Substitutions in a minibinder against a streptococcal PTS enzyme IIA

The target was the putative cellobiose-specific PTS enzyme IIA from Streptococcus.

Target sequence: MNDIQMASFKIISAVGTAKSYYIEAIRFSENGEFEKAQENMEKGKESYKEGHEVHFKLIQEEAGGGNQDVTVLLVHAEDQLMSTETIQLLAEKMINANKRLYKLENK

Starting minibinder sequence: SSPAEEEKEEKELKKKLEETVDALDKRYEEEVKGEDLSPEEKELFKKVVRGLLDFHLAIARKLHPKASIKEQLEEAAAEAFEKFEETMALQ

Co-folded model of the target and the binder:
Amino acid sequence: MNDIQMASFKIISAVGTAKSYYIEAIRFSENGEFEKAQENMEKGKESYKEGHEVHFKLIQEEAGGGNQDVTVLLVHAEDQLMSTETIQLLAEKMINANKRLYKLENK
Amino acid sequence: SSPAEEEKEEKELKKKLEETVDALDKRYEEEVKGEDLSPEEKELFKKVVRGLLDFHLAIARKLHPKASIKEQLEEAAAEAFEKFEETMALQ
């Protein structure tokens, strides 16, 4: 396995874990468990950061004069980074919406 | 659910999750028979399988909250393995 394949799998693994935390955070917020929702959001951000740092190192190596082969696996890893960013944003919005619903249901 | 019942359910889920990860690792090893994987490569693939399983389990629990833990894990494992096979095909 070459360095690009290794990096791509590391990105996919890290952001897969992040997405799991974000989905669980939404589920906790639907149950009114907002402290657990926030804890899961923080864990998801930590896992996402790990994947982003791997990708950032690849960019730095290419900027340093390397011409890295673009592979379909790397393109997939990059699409997973972007989708995870989208899921993070939506999870934050849904948690906020669930907080408003919780307050309205408990007036 | 009481706090004690929630703790018991969490422990049961964690145990079944680990068993599912082990089963997926064994199934993967059977499909790639004869390939020499370094310890680093084996550990990386375990992390990929675990990430996929964790994600699909979170989805299954959200979409099918009334399903049993076993049913949620079985669906998550099937989806995780399908996605893992698709990912490996991209190599």
């Amino acid at each position: 396995m070459n360095d690009i394949q290794m990096a791509s799998f590391k990105i996919i693994s890290a952001v897969g874990t992040a997405k799991s935390y974000y989905i669980e955070a939404i589920r906790f917020s639907e149950n009114g468990e907002f402290e657990k929702a926030q804890e899961n959001m923080e864990k998801g951000k930590e896992s996402y950061k790990e994947g982003h740092e791997v990708h950032f190192k690849l960019i730095q190596e290419e900027a340093g004069g390397g011409n890295q082969d673009v592979t379909v696996l790397l393109v997939h890893a990059e699409d997973q980074l972007m989708s995870t960013e989208t899921i993070q944003l939506l999870a934050e919005k849904m948690i906020n919406a669930n907080k408003r619903l919780y307050k309205l249901e408990n007036k | 659910s009481s706090p004690a019942e929630e703790e018991k359910e969490e422990k049961e889920l964690k145990k079944k999750l680990e068993e599912t990860v082990d089963a997926l690792d064994k199934r993967y090893e059977e499909e790639v028979k004869g390939e020499d994987l370094s310890p680093e490569e084996k550990e990386l693939f375990k992390k990929v399988v675990r990430g996929l399983l964790d994600f699909h389990l979170a989805i299954a629990r959200k979409l099918h909250p009334k399903a049993s833990i076993k049913e949620q894990l079985e669906e998550a494992a099937a989806e995780a393995f399908e996605k893992f096979e698709e990912t490996m095909a991209l190599q």

All structures and outcomes were computational predictions, and nothing was measured in the laboratory.

Step 1. Substitution of binder Lys62 to Leu yielded a design predicted to grip the target far more firmly than the starting baseline. The lysine, in helix 2, had formed a salt bridge with target Glu30, whereas leucine lay against target Ile23, Ile26 and Arg27. Covering this largely nonpolar patch probably outweighed the loss of that bridge and of another between binder Arg61 and target Glu24. The variant became the baseline.

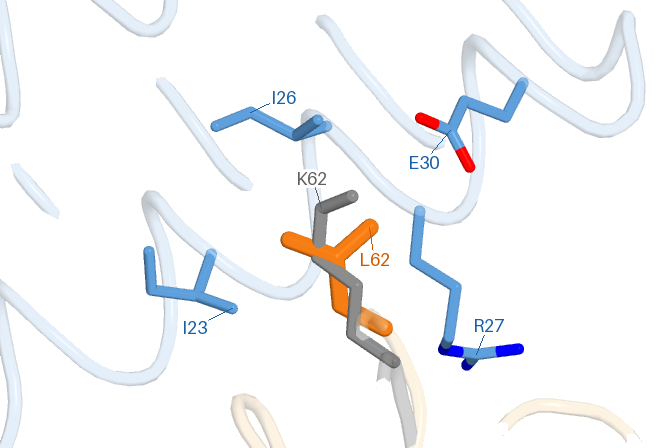
Lys62 to Leu, with the old side chain in gray, the new one in orange and target Ile23, Ile26, Arg27 and Glu30 in blue. Each close-up shows one of several predicted models, with close polar atoms joined by dashes; the description keeps to bonds found in a majority of the models.

Step 2. Leu44 to Phe, in binder helix 2, greatly weakened predicted binding. Leucine had contacted target Met6, Phe9 and Lys10, but phenylalanine no longer engaged Phe9, and binder Glu40 and Glu41 lost contact with target Met6. The rigid ring apparently fitted this site poorly, and leucine was kept.

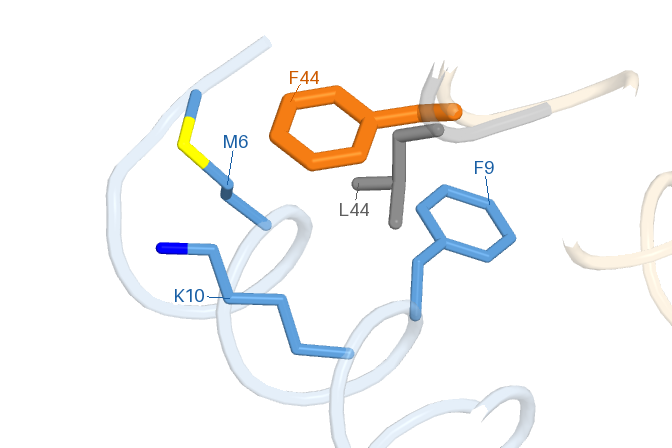
Leu44 to Phe, with target Met6, Phe9 and Lys10.

Step 3. For the Leu62 to Ala variant, binding was expected to be weaker than the baseline's. Alanine only grazed target Ile23 and fell short of Ile26 and Arg27, suggesting that leucine's benefit depended on having enough bulk to cover the patch. The baseline was unchanged.

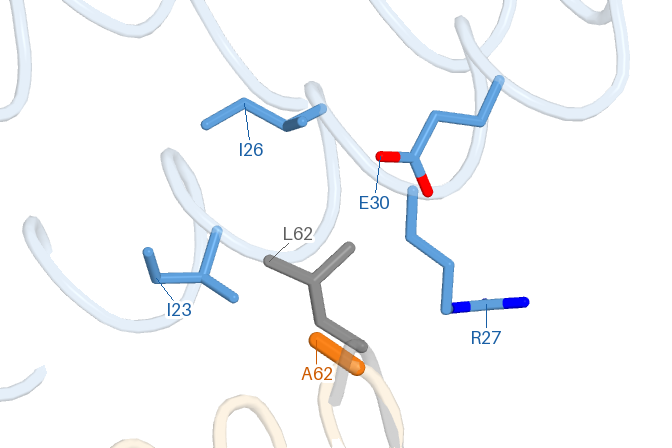
Leu62 to Ala, with target Ile23, Ile26, Arg27 and Glu30.

Step 4. The Phe55 to Ile variant, altered in helix 2, was modelled as a weaker binder than the baseline. Both side chains contacted target Lys19 and Ser20, but isoleucine met Gly16 in place of Ile23, and the backbone of binder Asp54 lost its hydrogen bond to target Ser20. Branching close to the main chain may have disturbed the local fit. Phenylalanine was retained.

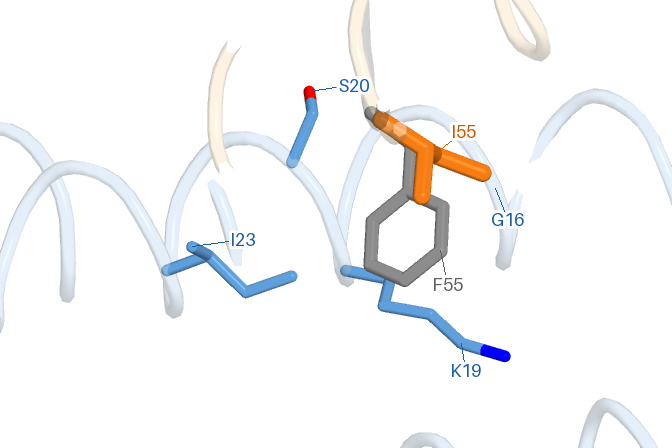
Phe55 to Ile, with target Gly16, Lys19, Ser20 and Ile23.

Step 5. Glu18 to Asp gave a binder predicted to hold the target about as firmly as the baseline. Neither residue made a persistent target contact from this helix 1 position, so shortening the side chain at constant charge presumably mattered little. The substitution was not adopted.

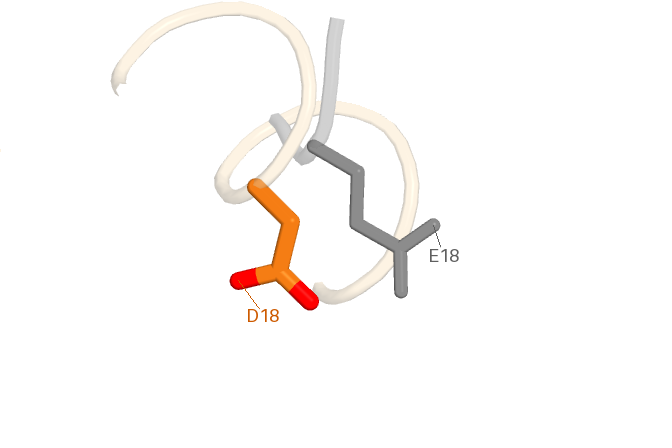
Glu18 to Asp, with no target residue near enough to be drawn.

Step 6. Val48 to Ser, in binder helix 2, sharply reduced computed binding. Valine had rested against target Phe9 and Ser13, which serine merely brushed. A small polar group was probably a poor replacement for methyl groups beside an aromatic ring, and valine stayed.

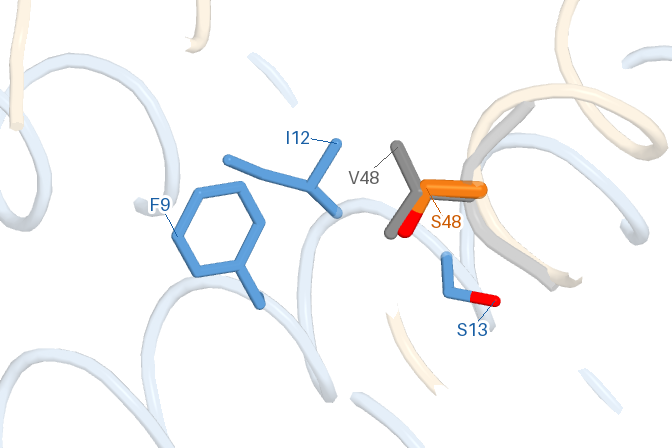
Val48 to Ser, with target Phe9, Ile12 and Ser13.

Step 7. With Asp54 to Pro, binding was expected to be far weaker than the baseline's. The backbone of this binder residue had hydrogen-bonded to target Ser20, but the proline variant could not be placed reliably on the target. Proline lacks an amide hydrogen and likely distorted helix 2. It was discarded.

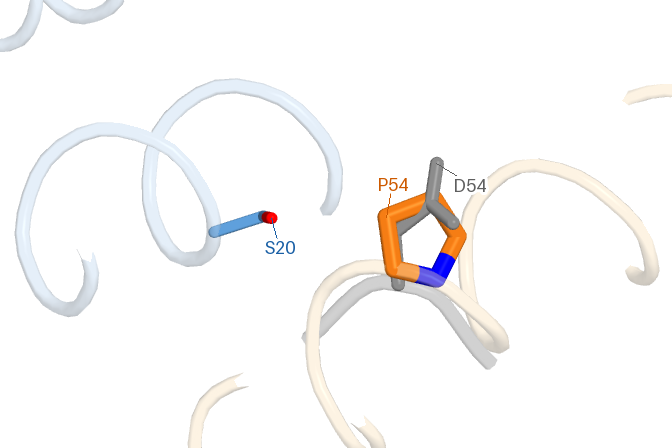
Asp54 to Pro, with target Ser20.

Step 8. The Phe55 to Gln variant was computed to be neither clearly stronger nor weaker than the baseline. Glutamine kept the packing against target Lys19 but not against Ser20 or Ile23, while binder Arg61 regained its salt bridge with target Glu24. The ring thus seemed dispensable, and the penalty in step 4 more likely reflected isoleucine's shape. Phe55 remained in the baseline.

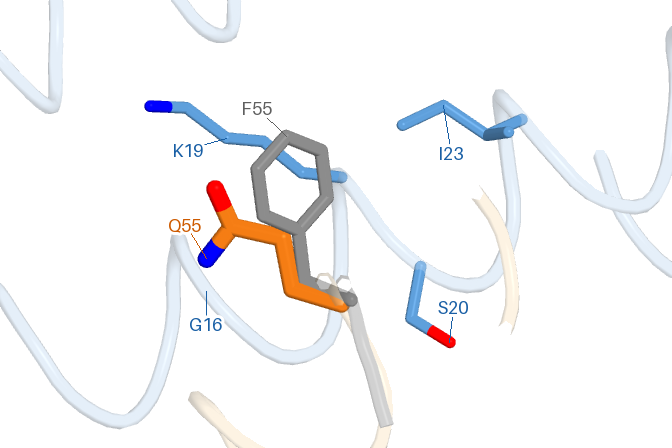
Phe55 to Gln, with target Gly16, Lys19, Ser20 and Ile23.

Step 9. Leu44 to Met produced a binder with a firmer predicted grip than the baseline. Methionine contacted target Met6, Phe9 and Lys10 just as leucine had, so the contacts alone did not explain the gain. Its flexible, unbranched chain may have settled among them more easily than leucine or phenylalanine. Met44 was carried forward.

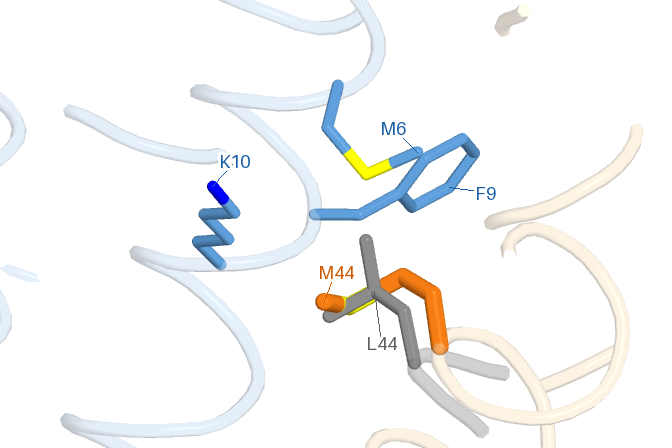
Leu44 to Met, with target Met6, Phe9 and Lys10.

Step 10. Met44 to Asp severely weakened predicted binding. Methionine had lain against target Met6, Phe9 and Lys10, whereas the variant had no dependable bound arrangement. Burying a short, charged side chain in these mostly nonpolar surroundings was presumably costly, despite the nearby lysine. Methionine was kept.

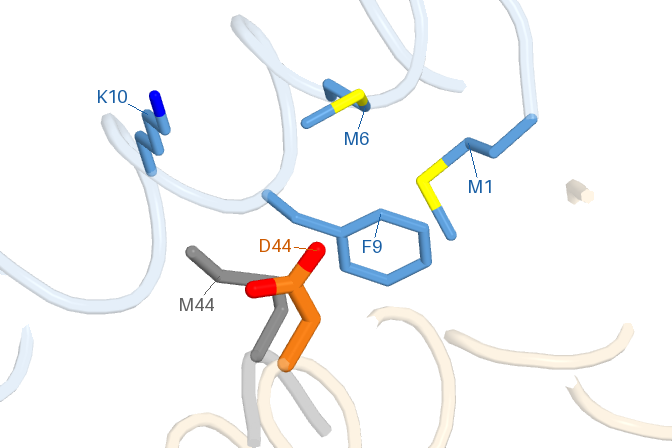
Met44 to Asp, with target Met1, Met6, Phe9 and Lys10.

Step 11. For Leu62 to Ile, expected binding fell below the baseline's. Both isomers contacted target Ile23, Ile26 and Arg27, leaving the difference unexplained by contacts. Isoleucine's earlier branch point or lower helix propensity may have been responsible, and leucine was retained.

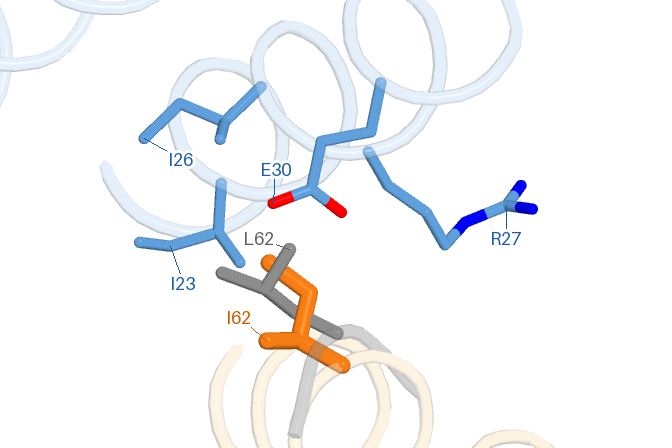
Leu62 to Ile, with target Ile23, Ile26, Arg27 and Glu30.

Step 12. The Asp54 to Met variant, built from the baseline, was modelled as the stronger binder. Methionine preserved the backbone hydrogen bond to target Ser20 and added packing against that residue. This packing, the removal of a charge and methionine's preference for helices could each have contributed. The variant became the baseline.

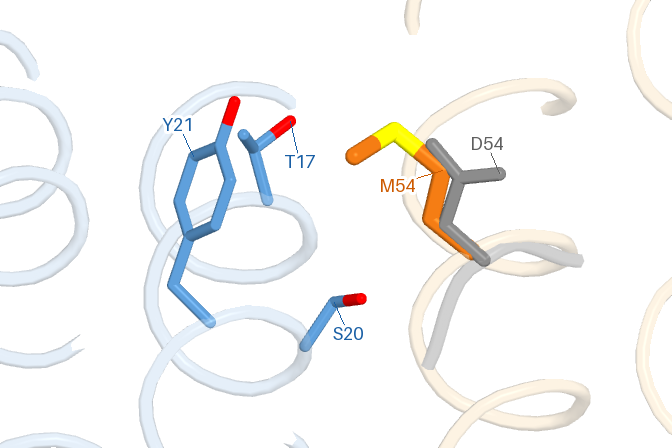
Asp54 to Met, with target Thr17, Ser20 and Tyr21.

Step 13. Asp36 to Pro yielded a binder predicted to grip about as firmly as the baseline. Neither residue engaged the target steadily, and the loss of contacts from binder Glu41 to target Met1 and from binder Thr87 to target Phe9 had no evident cost. This loop position probably accommodated proline more readily than helical position 54. The substitution was not kept.

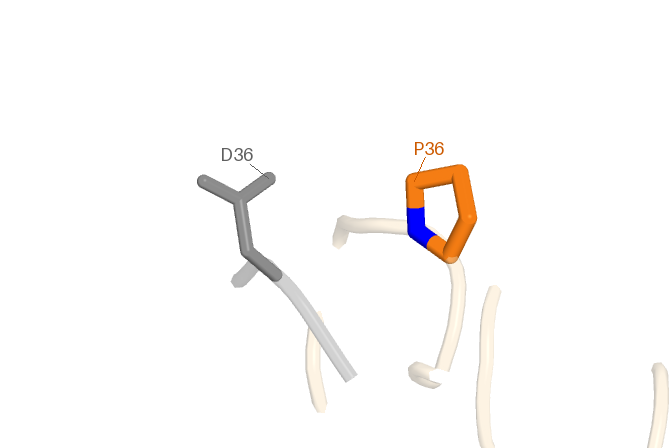
Asp36 to Pro, with the old binder superposed on the new pose and no target residue near enough to be drawn.

Step 14. Phe45 to Ile, in binder helix 2, weakened computed binding. Phenylalanine had reached target Met1 and Phe9, but isoleucine reached only Met1, and binder Thr87 also lost contact with target Phe9. Reduced coverage of that ring was a plausible cause. The baseline stood.

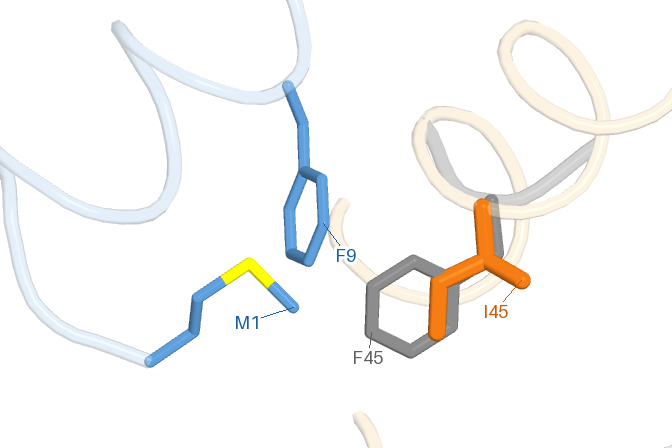
Phe45 to Ile, with target Met1 and Phe9.

Step 15. For the Ala58 to Ile variant, binding was expected to be much weaker than the baseline's. Alanine, in binder helix 2, had sat against target Ser20, Ile23 and Glu24, while isoleucine left the binder's placement uncertain. The space probably could not admit a bulky, branched group, and alanine was retained.

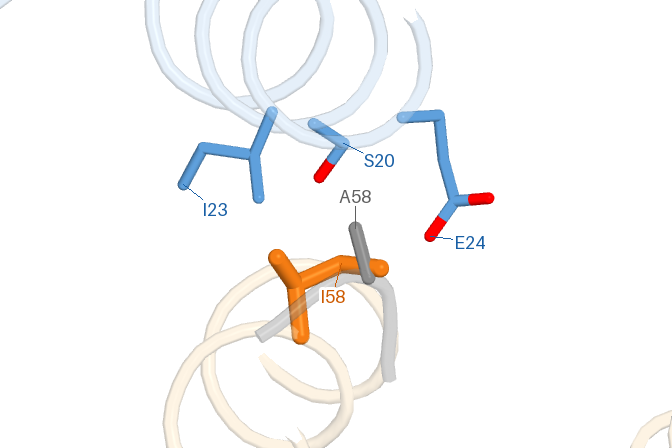
Ala58 to Ile, with target Ser20, Ile23 and Glu24.

Step 16. The Lys83 to Glu variant, altered in helix 3, was predicted to be a stronger binder than the baseline. Lysine had made no lasting target contact, and glutamate only skimmed target Gln80. So marginal a contact did not account for the gain, which may have involved longer-range electrostatics. Glu83 was carried forward.

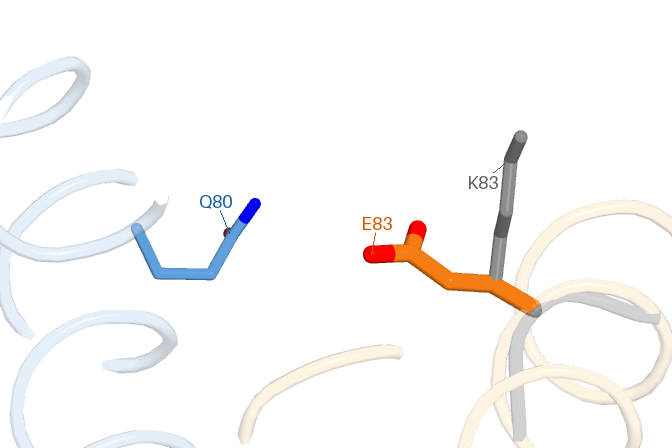
Lys83 to Glu, with target Gln80.

Step 17. Ile59 to Leu gave a binder whose modelled grip roughly matched the baseline's. Both residues leaned on target Ile23 from helix 2, suggesting that either aliphatic shape served here. Isoleucine was left in place.

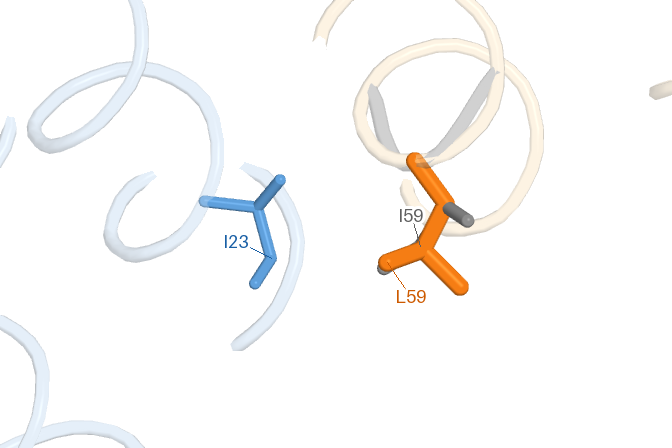
Ile59 to Leu, with target Ile23.

Step 18. Gly51 to Asn, in binder helix 2, greatly weakened predicted binding. Glycine had lightly touched target Ser13, Gly16 and Thr17, whereas asparagine pressed against Ser13 and hydrogen-bonded to it and to Thr17. The backbones of binder Lys47 and Met54 lost their hydrogen bonds to target Ser13 and Ser20, respectively, although binder Phe55 gained one to the latter. The added side chain probably shifted the closely apposed helices, and glycine was kept.

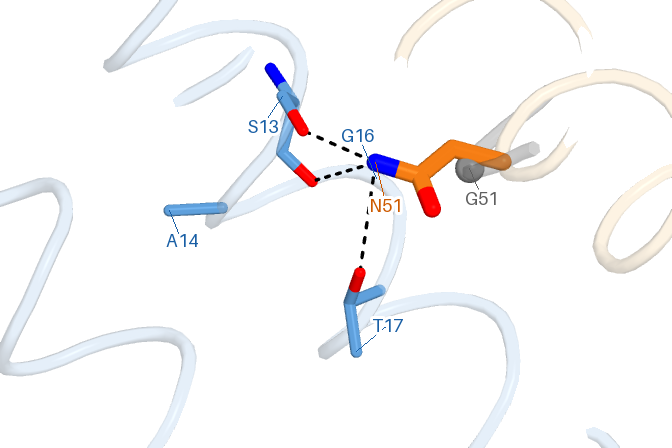
Gly51 to Asn, with target Ser13, Ala14, Gly16 and Thr17.

The best design overall combined Lys62 to Leu, Leu44 to Met, Asp54 to Met and Lys83 to Glu. It was predicted to bind far better than the starting design, with a confidently modelled interface.

Final sequence: SSPAEEEKEEKELKKKLEETVDALDKRYEEEVKGEDLSPEEKEMFKKVVRGLLMFHLAIARLLHPKASIKEQLEEAAAEAFEEFEETMALQ

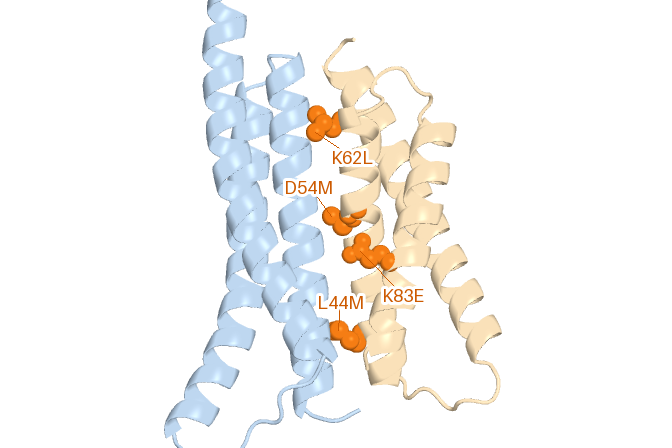
The final complex, with the target in pale blue, the binder in pale orange and the side chains that differ from the start as orange spheres.

Taken together, the predictions favored a binder that laid helix 2 across two largely nonpolar target patches. Around target Met6 and Phe9, they favored a flexible methionine at binder position 44, an aromatic ring at 45 and a nonpolar valine at 48. Around target Ile23 and Ile26, they favored leucine at binder position 62, even over a salt-bridging lysine, and accepted isoleucine or leucine at 59.

Between the patches, the preferred binder kept Gly51 and Ala58 small, placed methionine at 54 and held backbone hydrogen bonds to target Ser13 and Ser20, while position 55 tolerated phenylalanine or glutamine. In binder helix 3, glutamate was preferred to lysine at 83, and Leu90 contacted target Val72, Leu73 and His76 but was never varied. The predictions disfavored phenylalanine or aspartate at binder position 44, serine at 48, added bulk at 51 or 58, proline at 54, alanine at 62, and isoleucine at 45, 55 or 62.